# Designing an antibody Fv against holo-[acyl-carrier-protein] synthase

Target, holo-[acyl-carrier-protein] synthase: MYNLKMIGVDLTKISRFKNKSEKFAKRILSHEEFEKWEINKDHSFLATRWAIKEAIYKADNNFFEFSKINVKKDNYYWFQNFYISVSHEGDLIIAFVIKKEKNESQN

Starting Fv, numbered sequentially along each chain: VH: QVQLVQSGAEVKKPGASVKVSCKASGYTFTNYFVHWVRQAPGQGLEWMGRIIPAKGATKYAPRLQDRVTMTRDTSTSTVYMELSSLRSEDTAVYYCARSLTRERYYWGQGTTVTVSS VL: DVVMTQSPLSLPVTLGQPASISCKSSQSLVDGDHKSLLNWFQQRPGQSPRRLIYWASNRDSGVPDRFSGSGSGTDFTLKISRVEAEDVGVYYCMQNLFLTWTFGQGTRLEIK

The predicted pose of the binder on its target:
């Protein structure tokens, strides 16, 4: 296909995610992410995953169900064929993603 | 090696309380959930509740929430389950279990609590 | 509250023959990423429970491949392709959708 690349960016406040319910978190988080969040209820974790998934959605609207997006973190964040970068400053998180293109042939 | 070692058997009278301990070793105590499950003689498994040792957060089975308390001591890597206002139907083997979905569950050996008049 | 219902509750089986246990949930156990949060446990006589299956169909480490799980949503099945003497015990399904547990009533498997 070949749709061209999409770029997505999202900026959010970490404090927006303070004291969120388990029901709210389940809508955003995959099961593996939900287990990690439950251990400490870390609102920075939740804010980061939200920002990444919003950016992924902006880069590819097929990813509208955030709980189906299982974002991995090793030395860096990754999910499928998206390049992901995150930055923090104070109460702000910005997530930036680029969808790696497949070979395209059309428009 | 991951181990969960529970305190010994107890005999109690109706109306008393019992506190069962579960000492964990061989893993990072604060990275996992610990659940309590009991089994009355000849009966099935009954979930009592769970504790998250990192911050001590608990959820209890609704049927028991008025009588059960779970606590932990991170310095000794030990969780505790206390059941108050004991009745004869609380006679059971009590198990602790460590859980994360993608990792093997480890269970304590069980603690028999007998409630008799 | 989630209710987990197993059938049959008693299952006599001839050695070497297959066995099948059903578990039904009162509500869907599907989470994000399309996994069903359904587990199967085995309890041999006098022992602590042992998890066999998680996410409806994933075998835990060390579980023989004669055990298999299937199903999604509300209806689940545990199958043993060929029952061995060591398989005697009680089998439980369990849901953990919000990381709280609910067990089925158990199915007692016996060799006839």
């Amino acid at each position: 296909m070949y749709n061209l690349k999409m770029i997505g960016v999202d900026l959010t406040k970490i404090s927006r995610f303070k004291n969120k319910s388990e029901k709210f978190a389940k809508r955003i988080l995959s099961h593996e992410e939900f287990e990690k969040w439950e251990i400490n209820k870390d609102h920075s974790f939740l804010a980061t995953r939200w920002a990444i998934k919003e950016a992924i959605y902006k880069a590819d609207n097929n990813f509208f169900e955030f709980s189906k997006i299982n974002v991995k973190k090793d030395n860096y964040y990754w999910f499928q064929n998206f390049y992901i970068s995150v930055s923090h400053e104070g109460d702000l998180i910005i997530a930036f993603v680029i969808k790696k293109e497949k070979n395209e042939s059309q428009n | 090696q991951v181990q969960l070692v529970q305190s010994g058997a107890e005999v109690k009278k109706p109306g008393a309380s019992v506190k069962v301990s579960c000492k964990a070793s061989g893993y990072t105590f604060t990275n996992y959930f610990v659940h309590w499950v009991r089994q009355a003689p000849g009966q099935g498994l009954e979930w009592m509740g769970r504790i998250i040792p990192a911050k001590g957060a608990t959820k209890y089975a609704p049927r028991l929430q008025d009588r059960v308390t779970m606590t932990r001591d991170t310095s000794t890597s030990t969780v505790y389950m206390e059941l108050s206002s004991l009745r004869s139907e609380d006679t059971a083997v009590y198990y602790c279990a460590r859980s994360l979905t993608r990792e093997r569950y480890y269970w304590g050996q069980g603690t028999t609590v007998t409630v008799s008049s | 509250d989630v209710v987990m219902t197993q059938s049959p509750l008693s299952l006599p089986v001839t050695l070497g023959q297959p066995a099948s246990i059903s578990c039904k949930s009162s509500q869907s156990l599907v989470d994000g990423d399309h996994k069903s949060l359904l587990n199967w446990f085995q309890q041999r006589p006098g022992q602590s429970p042992r998890r066999l299956i998680y996410w409806a169909s994933n075998r835990d480490s060390g579980v023989p491949d004669r055990f298999s799980g299937s199903g999604s949503g509300t209806d689940f099945t545990l199958k043993i392709s060929r029952v061995e003497a060591e398989d005697v015990g009680v089998y439980y399904c369990m849901q953990n959708l919000f990381l709280t547990w609910t067990f089925g009533q158990g199915t007692r498997l016996e060799i006839k």

All structures and outcomes here are computed predictions, not laboratory measurements.

## CDR-L3 and the surrounding loops

Problem: What happens with VH L100R + VL F98N, in CDR-H3 and CDR-L3?

Solution: Predicted affinity decreases, so the start remains the working design. VH Leu100 rests against target Glu35, which arginine only grazes. VL Asn98 trades phenylalanine's packing on target Lys26 and Phe34 for a hydrogen bond to Lys26, and VL Asp31 loses its salt bridge to that lysine. Either substitution could be responsible.

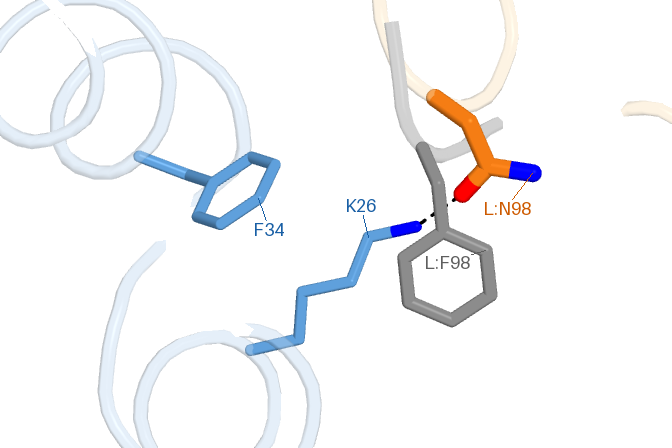
VL F98N near target Lys26 and Phe34, with the old side chain gray, the new one orange and target residues blue. Here and below, any dashes link polar atoms that lie close in one sampled model; the discussion ignores those that don't recur across predictions.

Problem: How does VH K55R, in CDR-H2, compare?

Solution: It comes out ahead in the prediction and becomes the working design. Lysine touched target Asn40 and hydrogen-bonded to its backbone. Arginine bonds to the backbones of target Glu38 and Ile39 and forms a salt bridge with Glu38. Its branched guanidinium group offers several donors, apparently outweighing the nearby positive charge of target Lys41.

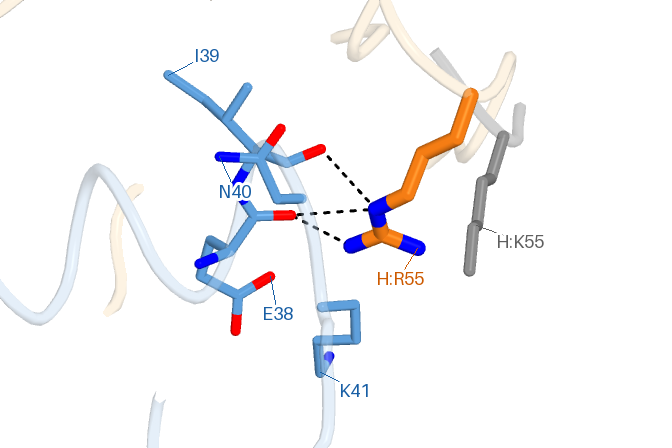
VH K55R beside target Glu38, Ile39, Asn40 and Lys41.

Problem: What follows from VH F33T, in CDR-H1?

Solution: Predicted affinity decreases sharply. Phenylalanine covers target Glu35, Glu38 and Ile39, whereas threonine scarcely reaches Ile39. Salt bridges from VH Arg55 to target Glu38 and VH Lys59 to target Glu22 also disappear. Threonine is probably too small for this helical surface.

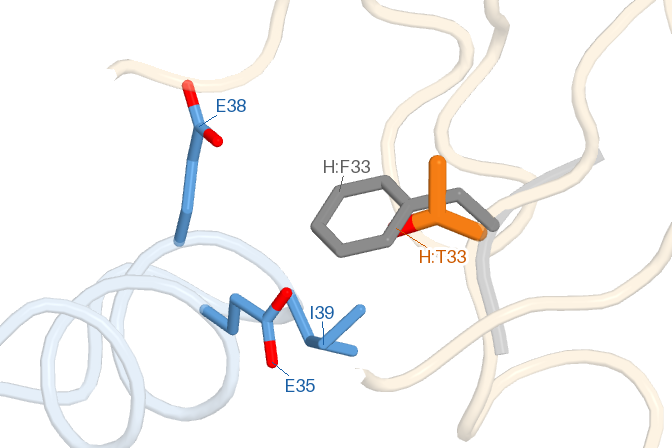
VH F33T beside target Glu35, Glu38 and Ile39.

Problem: How does VL H34G + F98D, in CDR-L1 and CDR-L3, fare?

Solution: Predicted affinity increases, and both substitutions join the working design. Glycine gives up histidine's hydrogen bond and packing with target Lys68. VL Asp98 replaces packing on target Glu22 and Lys26 with a salt bridge to Lys26, while VL Asp31 loses its own bridge there and settles against target His31. The new charge pair may explain the gain, but neither substitution is tested alone.

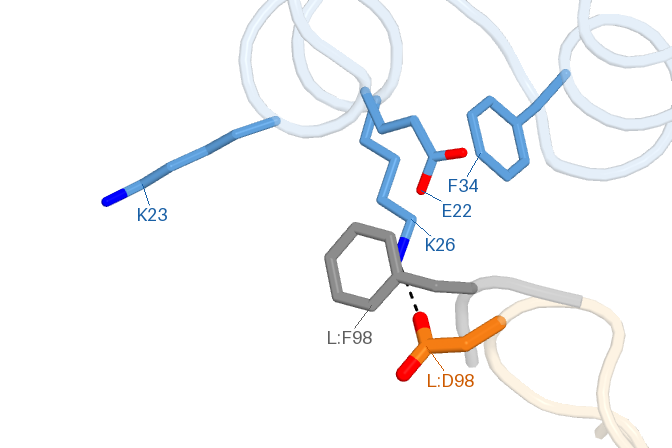
VL F98D beside target Glu22, Lys23, Lys26 and Phe34.

## Around CDR-H1 and CDR-H2

Problem: What does VH F33H do?

Solution: This mutant comes out behind in the prediction. Histidine still lies against target Ile39 and hydrogen-bonds to the Glu35 backbone, but no longer packs on Glu35 or Glu38. VH Arg55 and Lys59 lose their salt bridges. A smaller, polar ring seems an incomplete substitute for phenylalanine.

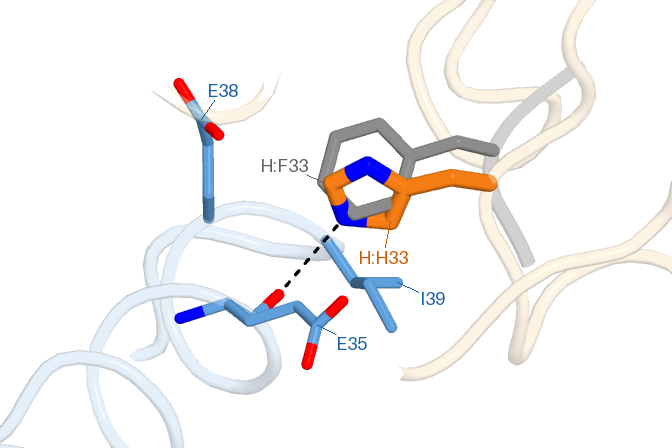
VH F33H beside target Glu35, Glu38 and Ile39.

Problem: Where does VH T30N, in CDR-H1, rank?

Solution: Predicted affinity is essentially unchanged, and threonine stays. Both side chains merely brush target Ile39, so there is probably little to gain or lose.

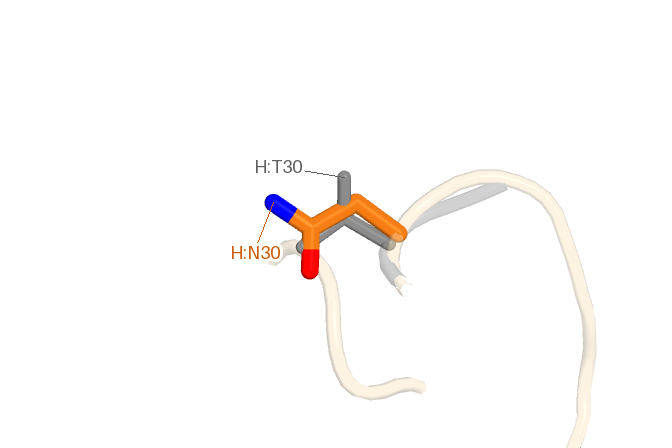
VH T30N, with no target residue close enough to be drawn.

Problem: What results from VH F33H + VL L99N, the latter in CDR-L3?

Solution: The pair falls far behind in the prediction. Histidine behaves as before, and the same two salt bridges vanish. VL Leu99 lies against target His31, Phe34, Glu35 and Glu38, while asparagine offers only a hydrogen bond to Glu38. Since F33H alone costs less, losing leucine's nonpolar packing likely adds to the damage.

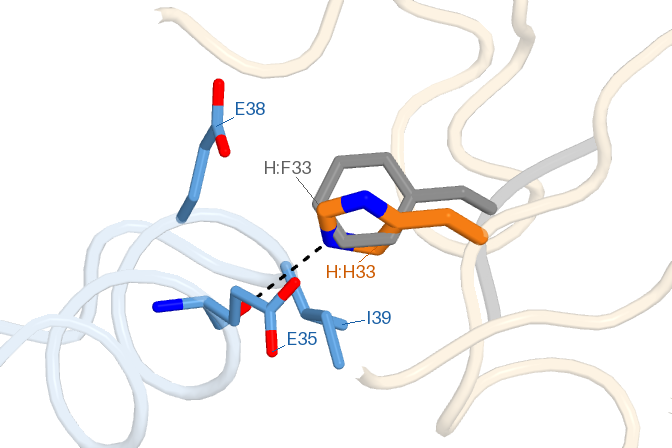
The VH F33H substitution of this pair, beside target Glu35, Glu38 and Ile39.

Problem: What is the effect of VH A54D, in CDR-H2?

Solution: Predicted affinity decreases. Alanine sits against target Ile39, but aspartate only skims Ile39 and Asn40, and VH Lys59 loses its bridge to target Glu22. A carboxylate is plausibly a poor partner for a hydrophobic side chain on an acidic helix.

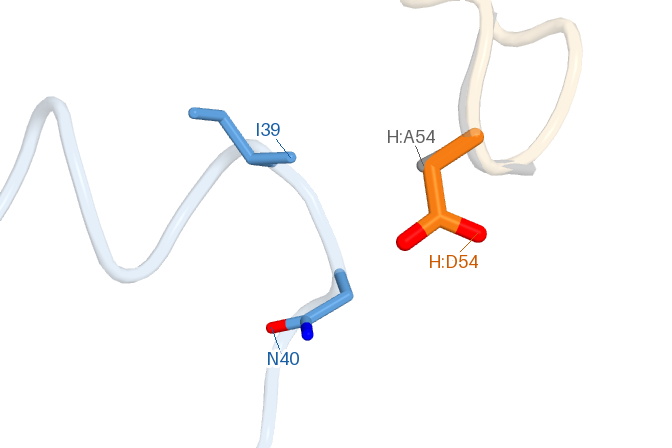
VH A54D beside target Ile39 and Asn40.

## Across the VL and VH loops

Problem: How does VL D33Y, in CDR-L1, compare?

Solution: It comes out behind in the prediction. Aspartate lies against target Lys68, whereas tyrosine meets target Asn70. Removing a negative charge near lysine may matter, though the contacts do not settle the cause.

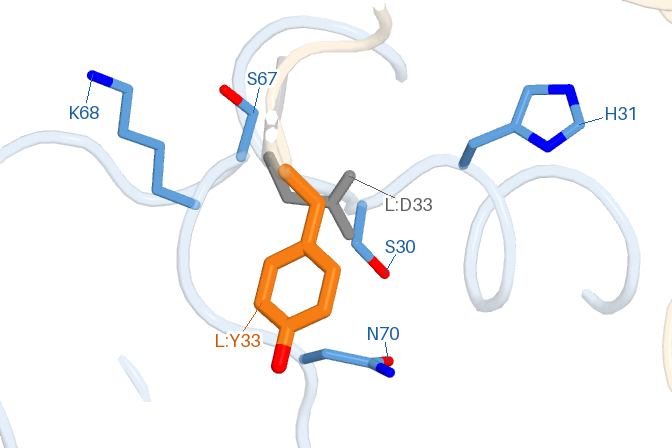
VL D33Y among target Ser30, His31, Ser67, Lys68 and Asn70.

Problem: What happens with VH F33V + K59R, in CDR-H1 and CDR-H2?

Solution: There is a large decrease in predicted affinity. VH Arg59 preserves lysine's salt bridge to target Glu22, but valine abandons target Glu35 and Glu38 and hardly reaches Ile39. The missing ring is the likelier cause, given the other VH Phe33 mutants, although this pair does not isolate it.

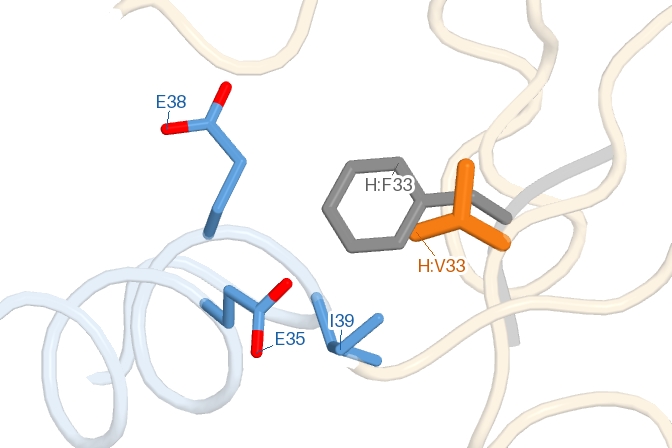
VH F33V beside target Glu35, Glu38 and Ile39.

Problem: How does VH L100H, in CDR-H3, fare?

Solution: Predicted affinity decreases. Histidine retains little of leucine's contact with target Glu35, and VH Phe33 also stops packing there. As with arginine earlier, a polar replacement seems to fit this spot less snugly.

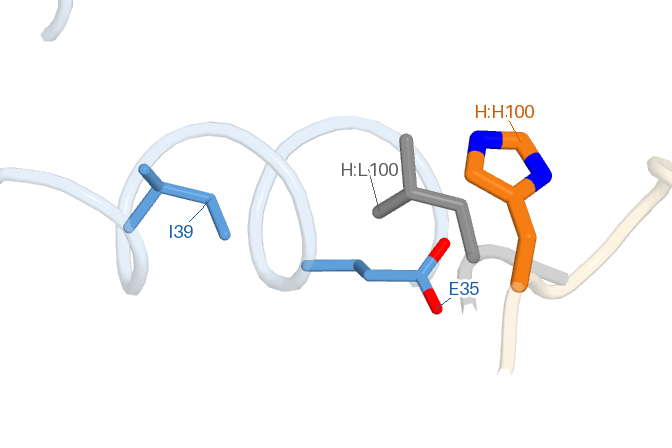
VH L100H beside target Glu35 and Ile39.

Problem: What follows from VH T30L + R102Y, in CDR-H1 and CDR-H3?

Solution: The prediction puts this mutant behind. VH Leu30, like threonine, only grazes target Ile39. VH Tyr102 keeps arginine's packing on target Glu32 and removes a like charge near target Lys72, but sacrifices the Glu32 salt bridge. VH Arg50 also loses its bridge to target Glu38, and VL Trp55 its packing on Glu32. Lost charge pairing may be the cause, though the two substitutions are not separated.

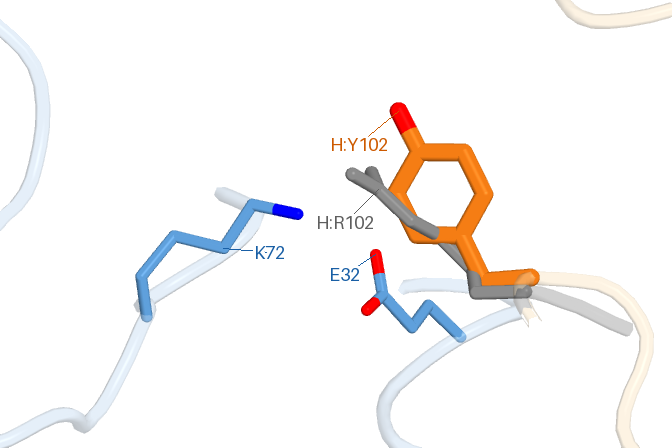
VH R102Y beside target Glu32 and Lys72.

## Around target His31 and Glu32

Problem: What does VL D31F, in CDR-L1, do?

Solution: Predicted affinity increases, and this becomes the working design. Aspartate, no longer paired with target Lys26, rested only on His31. Phenylalanine spreads across target Lys26, Ser30, His31 and Phe34, while VL Gly32 and Asp33 gain hydrogen bonds to target Ser67 and the His31 backbone, respectively. These gains appear to outweigh the salt bridges lost by VH Arg50 and Lys59.

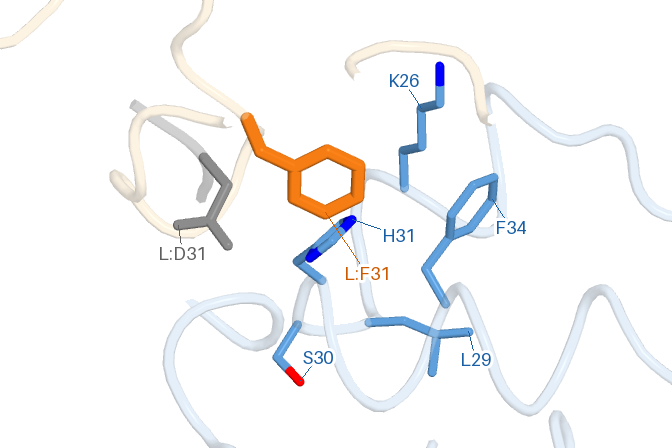
VL D31F among target Lys26, Leu29, Ser30, His31 and Phe34.

Problem: Where does VL L37V, in CDR-L1, rank?

Solution: It comes out about level in the prediction, so leucine stays. Either aliphatic side chain reaches target His31. Changes elsewhere may cancel: VH Lys59 regains its bridge to target Glu22, while VH Thr101 loses its packing on His31.

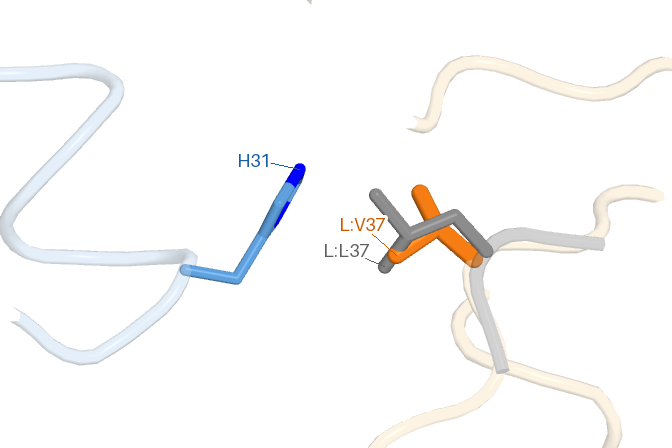
VL L37V beside target His31.

Problem: What is the effect of VH R102K?

Solution: Predicted affinity holds roughly steady, and arginine is retained. Lysine reproduces the packing and salt bridge with target Glu32, along with the proximity to target Lys72, suggesting that either positive side chain serves.

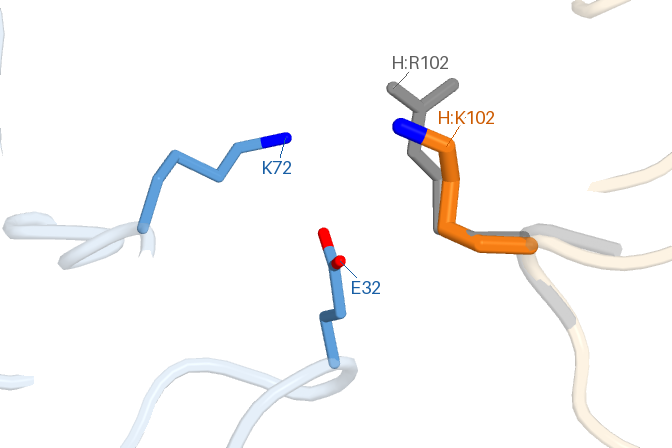
VH R102K beside target Glu32 and Lys72.

## The whole interface

The best design carries VH K55R and VL D31F + H34G + F98D. It comes out far ahead of the start in the prediction, with a confidently modelled interface.

Final Fv: VH: QVQLVQSGAEVKKPGASVKVSCKASGYTFTNYFVHWVRQAPGQGLEWMGRIIPARGATKYAPRLQDRVTMTRDTSTSTVYMELSSLRSEDTAVYYCARSLTRERYYWGQGTTVTVSS VL: DVVMTQSPLSLPVTLGQPASISCKSSQSLVFGDGKSLLNWFQQRPGQSPRRLIYWASNRDSGVPDRFSGSGSGTDFTLKISRVEAEDVGVYYCMQNLDLTWTFGQGTRLEIK

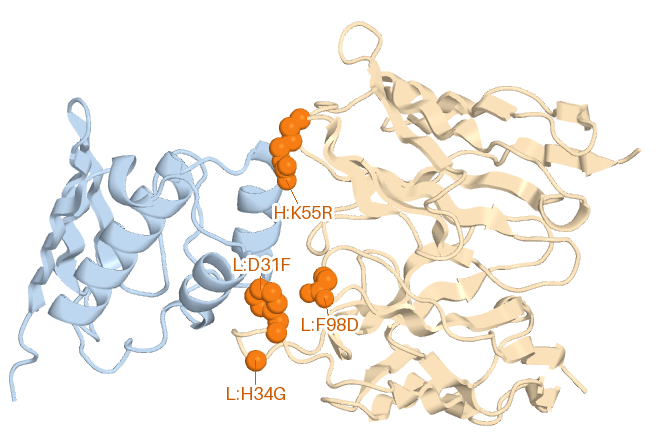
The final complex, with the target pale blue, the binder pale orange and side chains that differ from the start as orange spheres.

The predictions favor nonpolar packing across this target's helical surface, despite its many charges. That means phenylalanine at VH 33 over target Glu35, Glu38 and Ile39, phenylalanine at VL 31 against target His31 and Phe34, leucines at VH 100 and VL 99, and alanine at VH 54. VH Thr101 supplies hydrogen bonds to target Glu35, but is never varied.

Around that patch, the favored designs pair charges: VH Arg55 with target Glu38, arginine or lysine at VH 102 with target Glu32, and VL Asp98 with target Lys26. The predictions argue against shrinking VH Phe33, making either leucine polar, placing aspartate at VH 54 or tyrosine at VL 33, and probably against removing the positive charge at VH 102.